The binder covers a broad surface of an rRNA (guanine-N(1)-)-methyltransferase from Paenibacillus, where several loops and their flanking helices present a mix of nonpolar side chains, charged groups and exposed backbone. All structures and binding outcomes here are computed predictions, not measurements.

Target sequence: MSTTTKKMILAGLMAANPRLFCCPLCASPMSLTEYKSLICSNHHCFDLARNGYINLLSRPAGGKYGKELFASRKAIVNGGFFEPVDTYISGLIAGRKLAGNGPHRILDAGCGEGSHLAAIQELAAAGPHQSLLGVGLDISKEGIALAAKNNNASTLWCVGDLAHSPFGSGQFHTILNILSPSNYAEFQRLLTADGRVIKVIPGQNYLQELRELLYGRSSRQQPNADSEIRERFSETFEITEARHFQYKVSLQPPLLQQLVRMTPLSWAAAQNKLQTVLQLNELEISVDLSVLEGRKLPS

Starting binder, 83 residues: MERLSSKELREEVRRIVKEDFPGASENAIESAYEFVRNWYLDIEEFEAIVKYVKEKAEKDIKNGEIKDSDAYKYIIRLAKLIL

Predicted complex (target, then binder):
Amino acid sequence: MSTTTKKMILAGLMAANPRLFCCPLCASPMSLTEYKSLICSNHHCFDLARNGYINLLSRPAGGKYGKELFASRKAIVNGGFFEPVDTYISGLIAGRKLAGNGPHRILDAGCGEGSHLAAIQELAAAGPHQSLLGVGLDISKEGIALAAKNNNASTLWCVGDLAHSPFGSGQFHTILNILSPSNYAEFQRLLTADGRVIKVIPGQNYLQELRELLYGRSSRQQPNADSEIRERFSETFEITEARHFQYKVSLQPPLLQQLVRMTPLSWAAAQNKLQTVLQLNELEISVDLSVLEGRKLPS
Amino acid sequence: MERLSSKELREEVRRIVKEDFPGASENAIESAYEFVRNWYLDIEEFEAIVKYVKEKAEKDIKNGEIKDSDAYKYIIRLAKLIL
């Protein structure tokens, strides 16, 4: 009995989903060739990486940026920091009834190192009757390489640009947009007619204790009118579910330092305040997140 | 009261991003605007963050890890580093 490689698993998932990819350069359909390469009708060729991902960027985006940051993100997600949110999302996915016989195809748009998608997919797969195909898209090769290393047999890991995504129209039943940039026109193109977007946005109190320590500002919630981000989402999608999460997580070293390392709030902070936070042996952190599920508006 | 309107805030985000990343696409600017709104940043905080991102991009360009024409993509990566 031969050992199945990550490259062979990736190729198998692609072969089972022959309409999934289109060329990021010319938008032509792509075919898997010799279980080694995606090749489009105009002969643009993209090789499968031996570690079980494919790079579909038309131009290199960057080198080693964020490798340690992605490891910190993995530790934070795997430590349960987002568990209530990931569990809720998995329930939304598992509760879907889909027409047709193929798998429930889930795109994580901006998946980073893939821990959210992996957790959600694992929890949703415990539900009955429906196979899942996870697809993680991120512009960062470092994130995708880490995601592929951790191996999820039902997941395609892709390096690509959401602005020129390498997927055919109407291929995804669910798009995850978790604390990452959005492109609603591309989401509409990628979704099936009955498809849904699940968007996660931070609230005003997200990580407020860290903000107070780093900047010395009051962390008290300033009343805001409805978020412009929520309003713009609803111009494109009909909101079918909305849920607000507000809870606290106590972090100790090394997770506390990993959270600080992965947040842009630390980048502009005064060095003395940053060092004070990094020396703490515990900090209780507020999680303030909203989850929106939206479907395509009727035409 | 010195809060910017949504239009004024979007204009300031564009100015700050374009100053350090003149090749930034409209999608990158909109991503930056969403980032500012979602994190409730003021302009000075955002400007400091963009300068940090530019310094990182300049280092990576010098080391041959990215091309200057692709540096604006680091603005798109901002939100992904909080996940």

Each variant is built on and compared with the reference, the best design so far. Edits always refer to the binder.

We begin with A48I, in helix 3, where the alanine grazes the target's Ala268. Our calculations indicate that the edit strongly disfavors complex formation. No reliable pose emerges, so the reason is uncertain, but a bulky, branched side chain may not fit here. The reference stands.

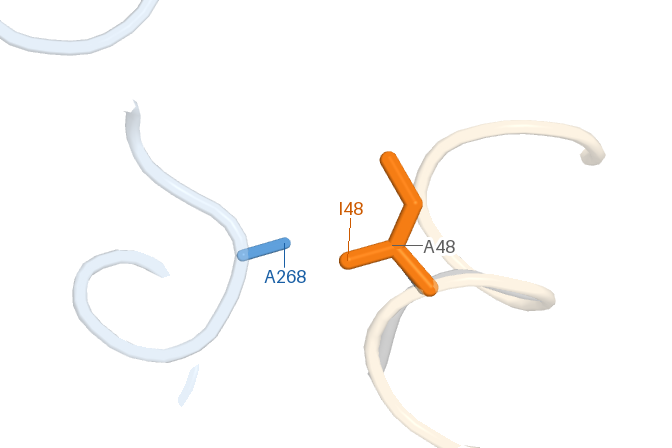
A48I laid onto the reference pose beside Ala268, with the old side chain gray, the new one orange and target residues blue. Only one of the repeated predictions is pictured each time, with dashes for its possible hydrogen bonds; the description keeps to bonds found in a majority of the models.

In L41W/E45F/L81S, the binder's Leu41 lies lightly against the target, Glu45 forms a salt bridge with target Arg211, and Leu81 packs against target Tyr65 and Trp267. The interface is predicted to become weaker, and the edits are dropped. The variant has no dependable pose. Losing both a charge pair and nonpolar packing could be costly, but the effects cannot be separated.

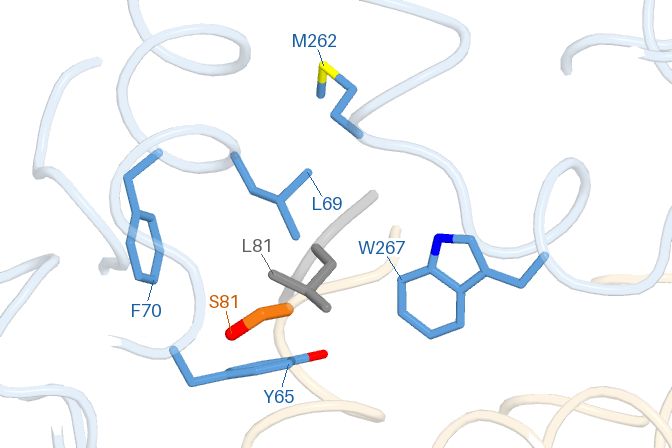
L81S laid onto the reference pose, with target Tyr65, Phe70 and Trp267.

K56Q changes a helix 3 lysine that rests on the target's Tyr65. The edit boosts predicted binding and enters the reference. Glutamine keeps that contact, while binder Lys67 and Asp70 now meet target Arg59. Removing a positive charge may ease the approach to this arginine, though the local packing does not explain the gain.

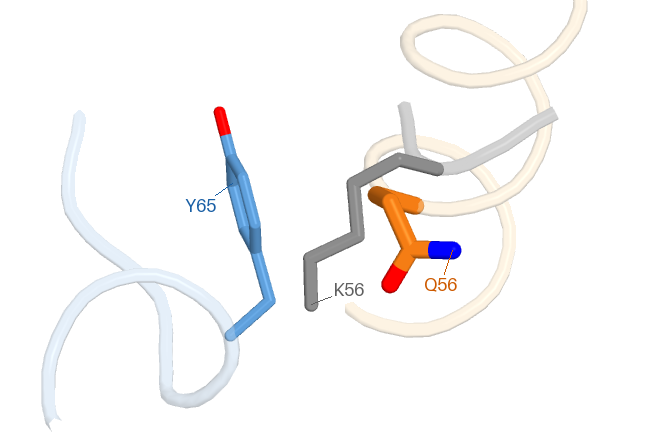
K56Q beside target Tyr65.

L41D/A79I alters a loop leucine that brushes target Gln222 and Leu265, and a helix 4 alanine that sits on target Pro181. Our calculations indicate that the pair strongly disfavors the complex, so it is discarded. No credible pose is found. Aspartate may be costly to bury, or isoleucine too large beside the proline.

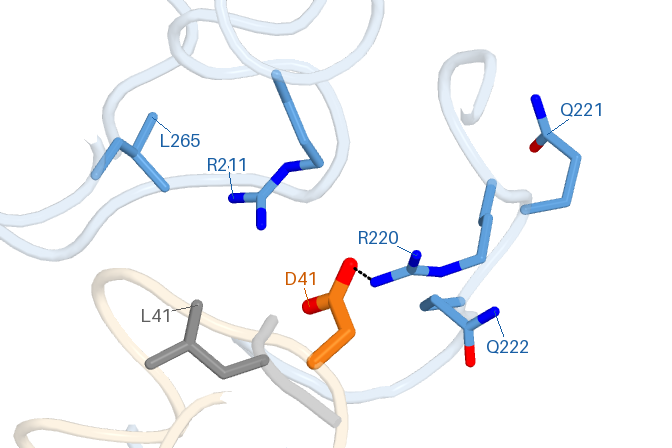
L41D near target Arg211, Gln222 and Leu265.

F35H/A79S edits the same alanine, along with a helix 2 phenylalanine packed against target Pro264. The modelled interface becomes weaker, and the reference is unchanged. Serine still meets Pro181, but histidine hardly reaches Pro264. Both replacements are more polar, which may suit these nonpolar proline rings poorly.

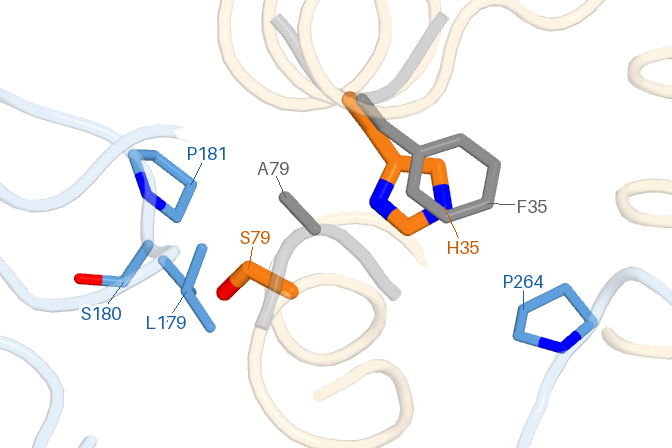
F35H and A79S with target Pro264 and Pro181.

In R77K/L83F, the helix 4 arginine contacts target Ile139 and Ser140 and pairs with Glu142. The terminal leucine touches target Leu179, its backbone hydrogen-bonding to target Arg73. The edits boost predicted binding, and both are kept. Lysine preserves the salt bridge, while phenylalanine settles among the target's Phe82, Tyr206, Leu259 and Met262. Filling this hydrophobic pocket is a plausible benefit, although neither edit is tested alone.

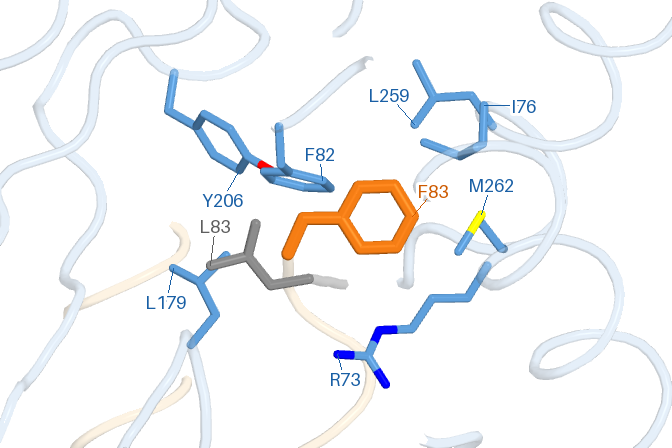
L83F among target Phe82, Tyr206, Leu259 and Met262.

E45Q/K73L/K80S replaces charged binder residues. Glu45 now contacts target Tyr215 and pairs with Arg220, Lys73 lies on target Ala61 and Ile139, and Lys80 on target Gly110 and Ser180. Our calculations indicate that the set favors complex formation, and it becomes the reference. Gln45 retains Tyr215 without the salt bridge, Leu73 makes only glancing contact, and Ser80 hydrogen-bonds to target Asp138. A short hydroxyl side chain may suit that site better than a long lysine, but the credit belongs to the set.

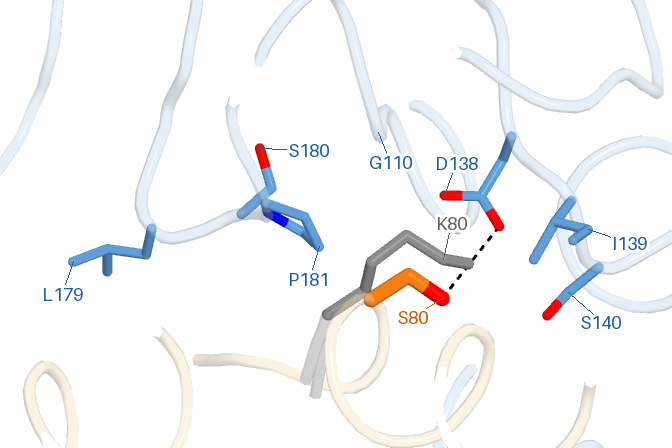
K80S with target Gly110, Asp138 and Ser180.

L78W enlarges a helix 4 leucine that packs against target Pro264 and Trp267. The predicted interface becomes neither stronger nor weaker, so leucine stays. Tryptophan keeps Trp267 and trades Pro264 for target Leu69, while the binder's Ser80 loses its hydrogen bond. The extra bulk seems to rearrange contacts without net benefit.

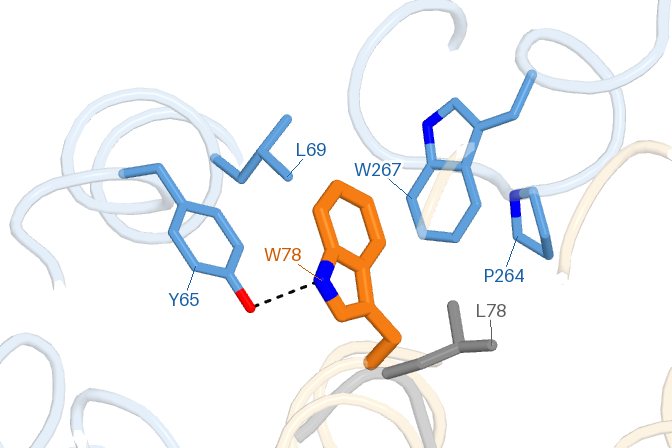
L78W with target Leu69, Pro264 and Trp267.

In S6I/Y74F/K77L, the binder's Ser6 hydrogen-bonds to target Glu228. Its Tyr74 packs on target Tyr65 and bonds to the Gly62 backbone, and its Lys77 bonds to the target's Ala61 backbone and pairs with Glu142. The edits reduce predicted binding and are rejected. Ile6 merely packs on Glu228, Phe74 has no lasting contact, and Leu77 retains only Ser140. Stripping these polar groups probably leaves their partners unsatisfied.

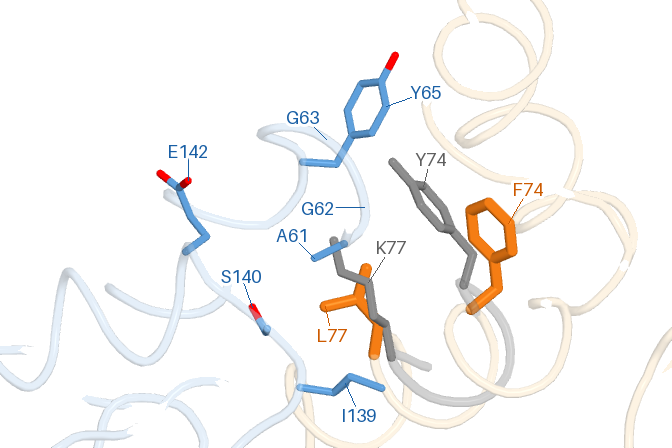
Y74F and K77L with target Ala61, Gly62, Tyr65 and Glu142.

E34Y/I49L/Y74I changes that tyrosine again, plus a helix 2 glutamate that hydrogen-bonds to target Ser182 and a helix 3 isoleucine against target Pro264 and Trp267. Our calculations indicate that the combination strongly disfavors the complex, and it is dropped. Without a trustworthy pose, lost hydrogen bonds and altered shape are only candidate explanations.

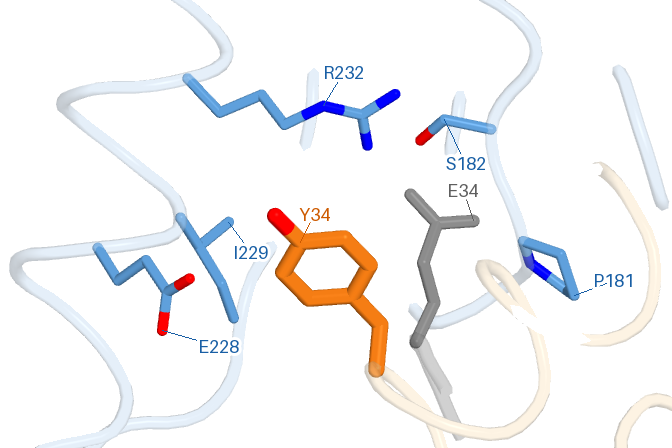
E34Y near target Pro181, Ser182 and Arg232.

In L9E/L73K/L81R, the binder's Leu9 has no stable target contact, Leu73 skims target Pro60, Ala61 and Ile139, and Leu81 packs against target Tyr65, Gly66 and Phe70. The interface is expected to become weaker, and the reference holds. Glu9 remains unengaged, Lys73 sits near the like charge of target Arg59, and Arg81 exchanges the leucine's partners for Leu69. Repulsion and lost aromatic packing may both contribute.

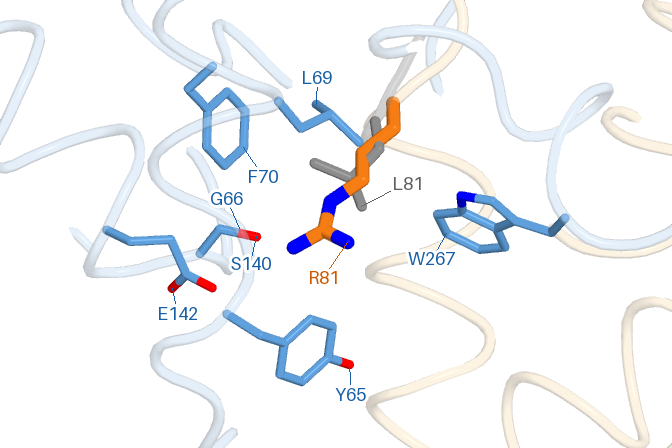
L81R with target Tyr65, Leu69 and Phe70.

I66L edits a loop residue in slight contact with target Pro60 and Gly62. It does not appreciably alter predicted binding and is not kept. Leucine packs on Gly62, and the hydrogen bond from binder Tyr74 shifts to the target's Gly63 backbone. This site appears to tolerate either isomer.

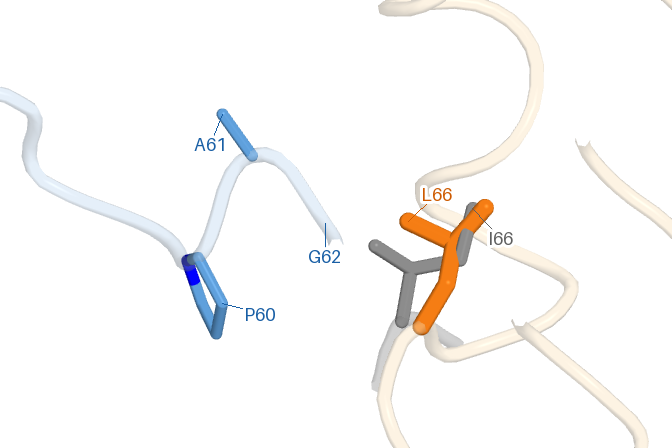
I66L beside target Pro60, Ala61 and Gly62.

In N27I/Y40V/E44Q, the binder's Asn27 touches target Ala163 and Glu44 has no steady partner. Its loop residue Tyr40 lies along target Pro202, Gly203 and Gln204, hydrogen-bonding to their stretch of backbone. Our calculations indicate that the edits disfavor complex formation, so they are discarded. Ile27 keeps Ala163 and Gln44 stays free, but Val40 reaches only target Arg211. Losing the tyrosine's ring and hydroxyl is the likeliest cause.

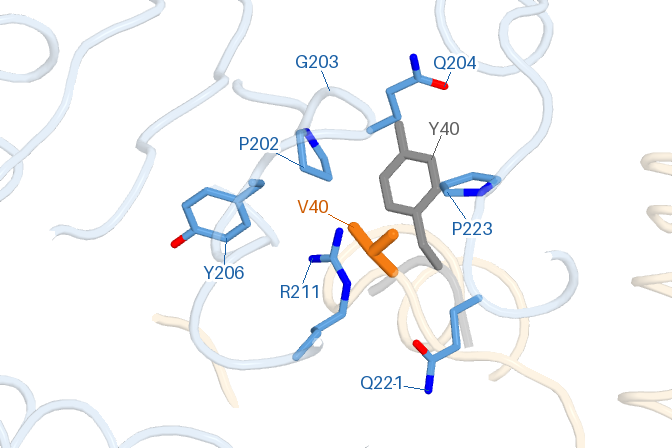
Y40V with target Pro202, Gly203, Gln204 and Arg211.

N27H/R37Q/I76L revisits the asparagine on target Ala163. The binder's Arg37 touches target Ala225 and pairs with Glu228, while Ile76 rests on target Ile139. The predicted interface becomes stronger, and the variant becomes the reference. His27 and Leu76 keep their predecessors' partners, Gln37 trades the salt bridge for packing on target Ile229, and the binder's N-terminus engages target Gln221. The added packing may outweigh the lost charge pair, though no edit is isolated.

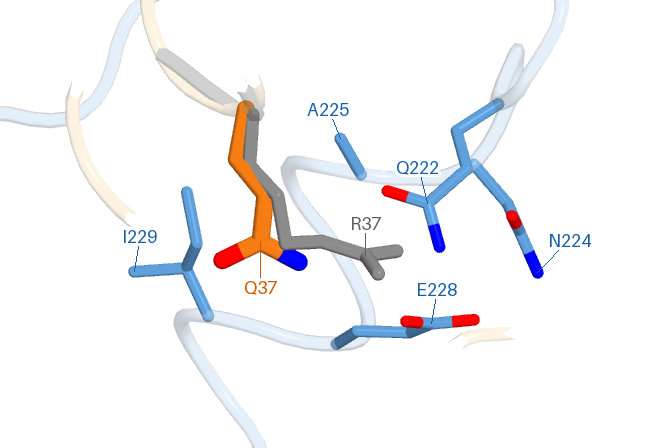
R37Q with target Ala225, Glu228 and Ile229.

I82L changes a residue in the binder's tail that touches target Leu179 and bonds through its backbone to target Arg73. The edit leaves predicted binding about the same and is not adopted. Leucine moves onto the target's Met262, Thr263 and Pro264, apparently exchanging one patch for an equivalent one.

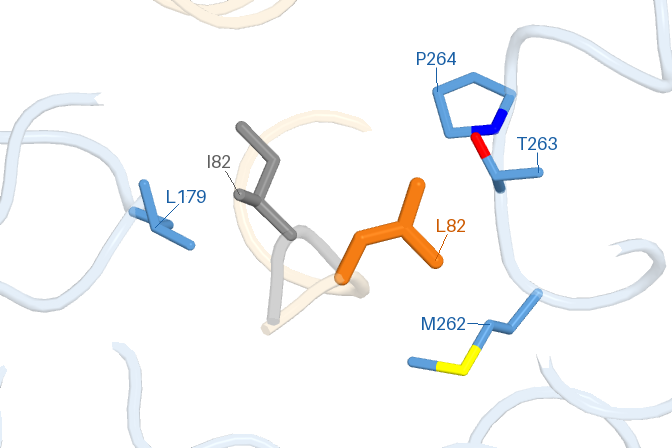
I82L with target Leu179, Met262, Thr263 and Pro264.

The best design therefore carries N27H/R37Q/E45Q/K56Q/K73L/I76L/R77K/K80S/L83F. It has a confidently modelled interface and is predicted to bind far better than the starting binder.

Final sequence: MERLSSKELREEVRRIVKEDFPGASEHAIESAYEFVQNWYLDIEQFEAIVKYVKEQAEKDIKNGEIKDSDAYLYILKLASLIF

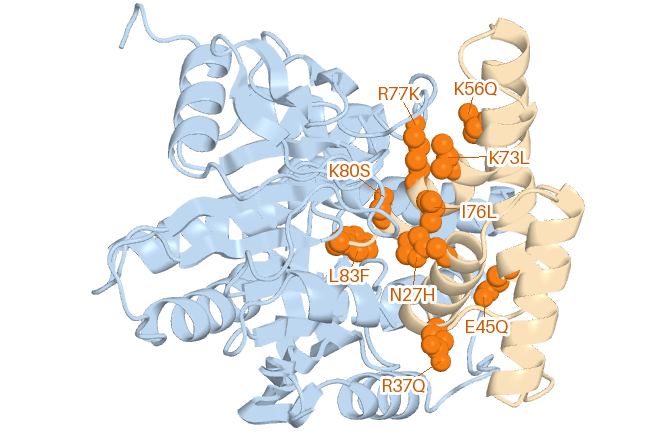
The final complex, with the target pale blue, the binder pale orange and the changed side chains as orange spheres.

For this target, the predictions favor nonpolar packing framed by well-placed polar groups, although many preferences are inferred from combined edits. Binder Phe35, Trp39, Ile49 and Leu78 cover the target's Pro264 to Trp267 patch. Position 81 suits leucine against target Tyr65 and Phe70, and position 83 suits an aromatic ring in the pocket by target Tyr206 and Met262.

Among polar contacts, the predictions favor tyrosines at binder positions 40 and 74 to bond with target backbone, glutamate at 34 for target Ser182, lysine at 77 for Glu142, and serine at 80 for Asp138. Neutral glutamine serves at binder positions 37, 45 and 56, so not every salt bridge needs preserving. The models argue against bulk at position 48, most clearly, and more tentatively against replacing Ala79, making positions 35 or 81 polar, and adding positive charge near the target's Arg59.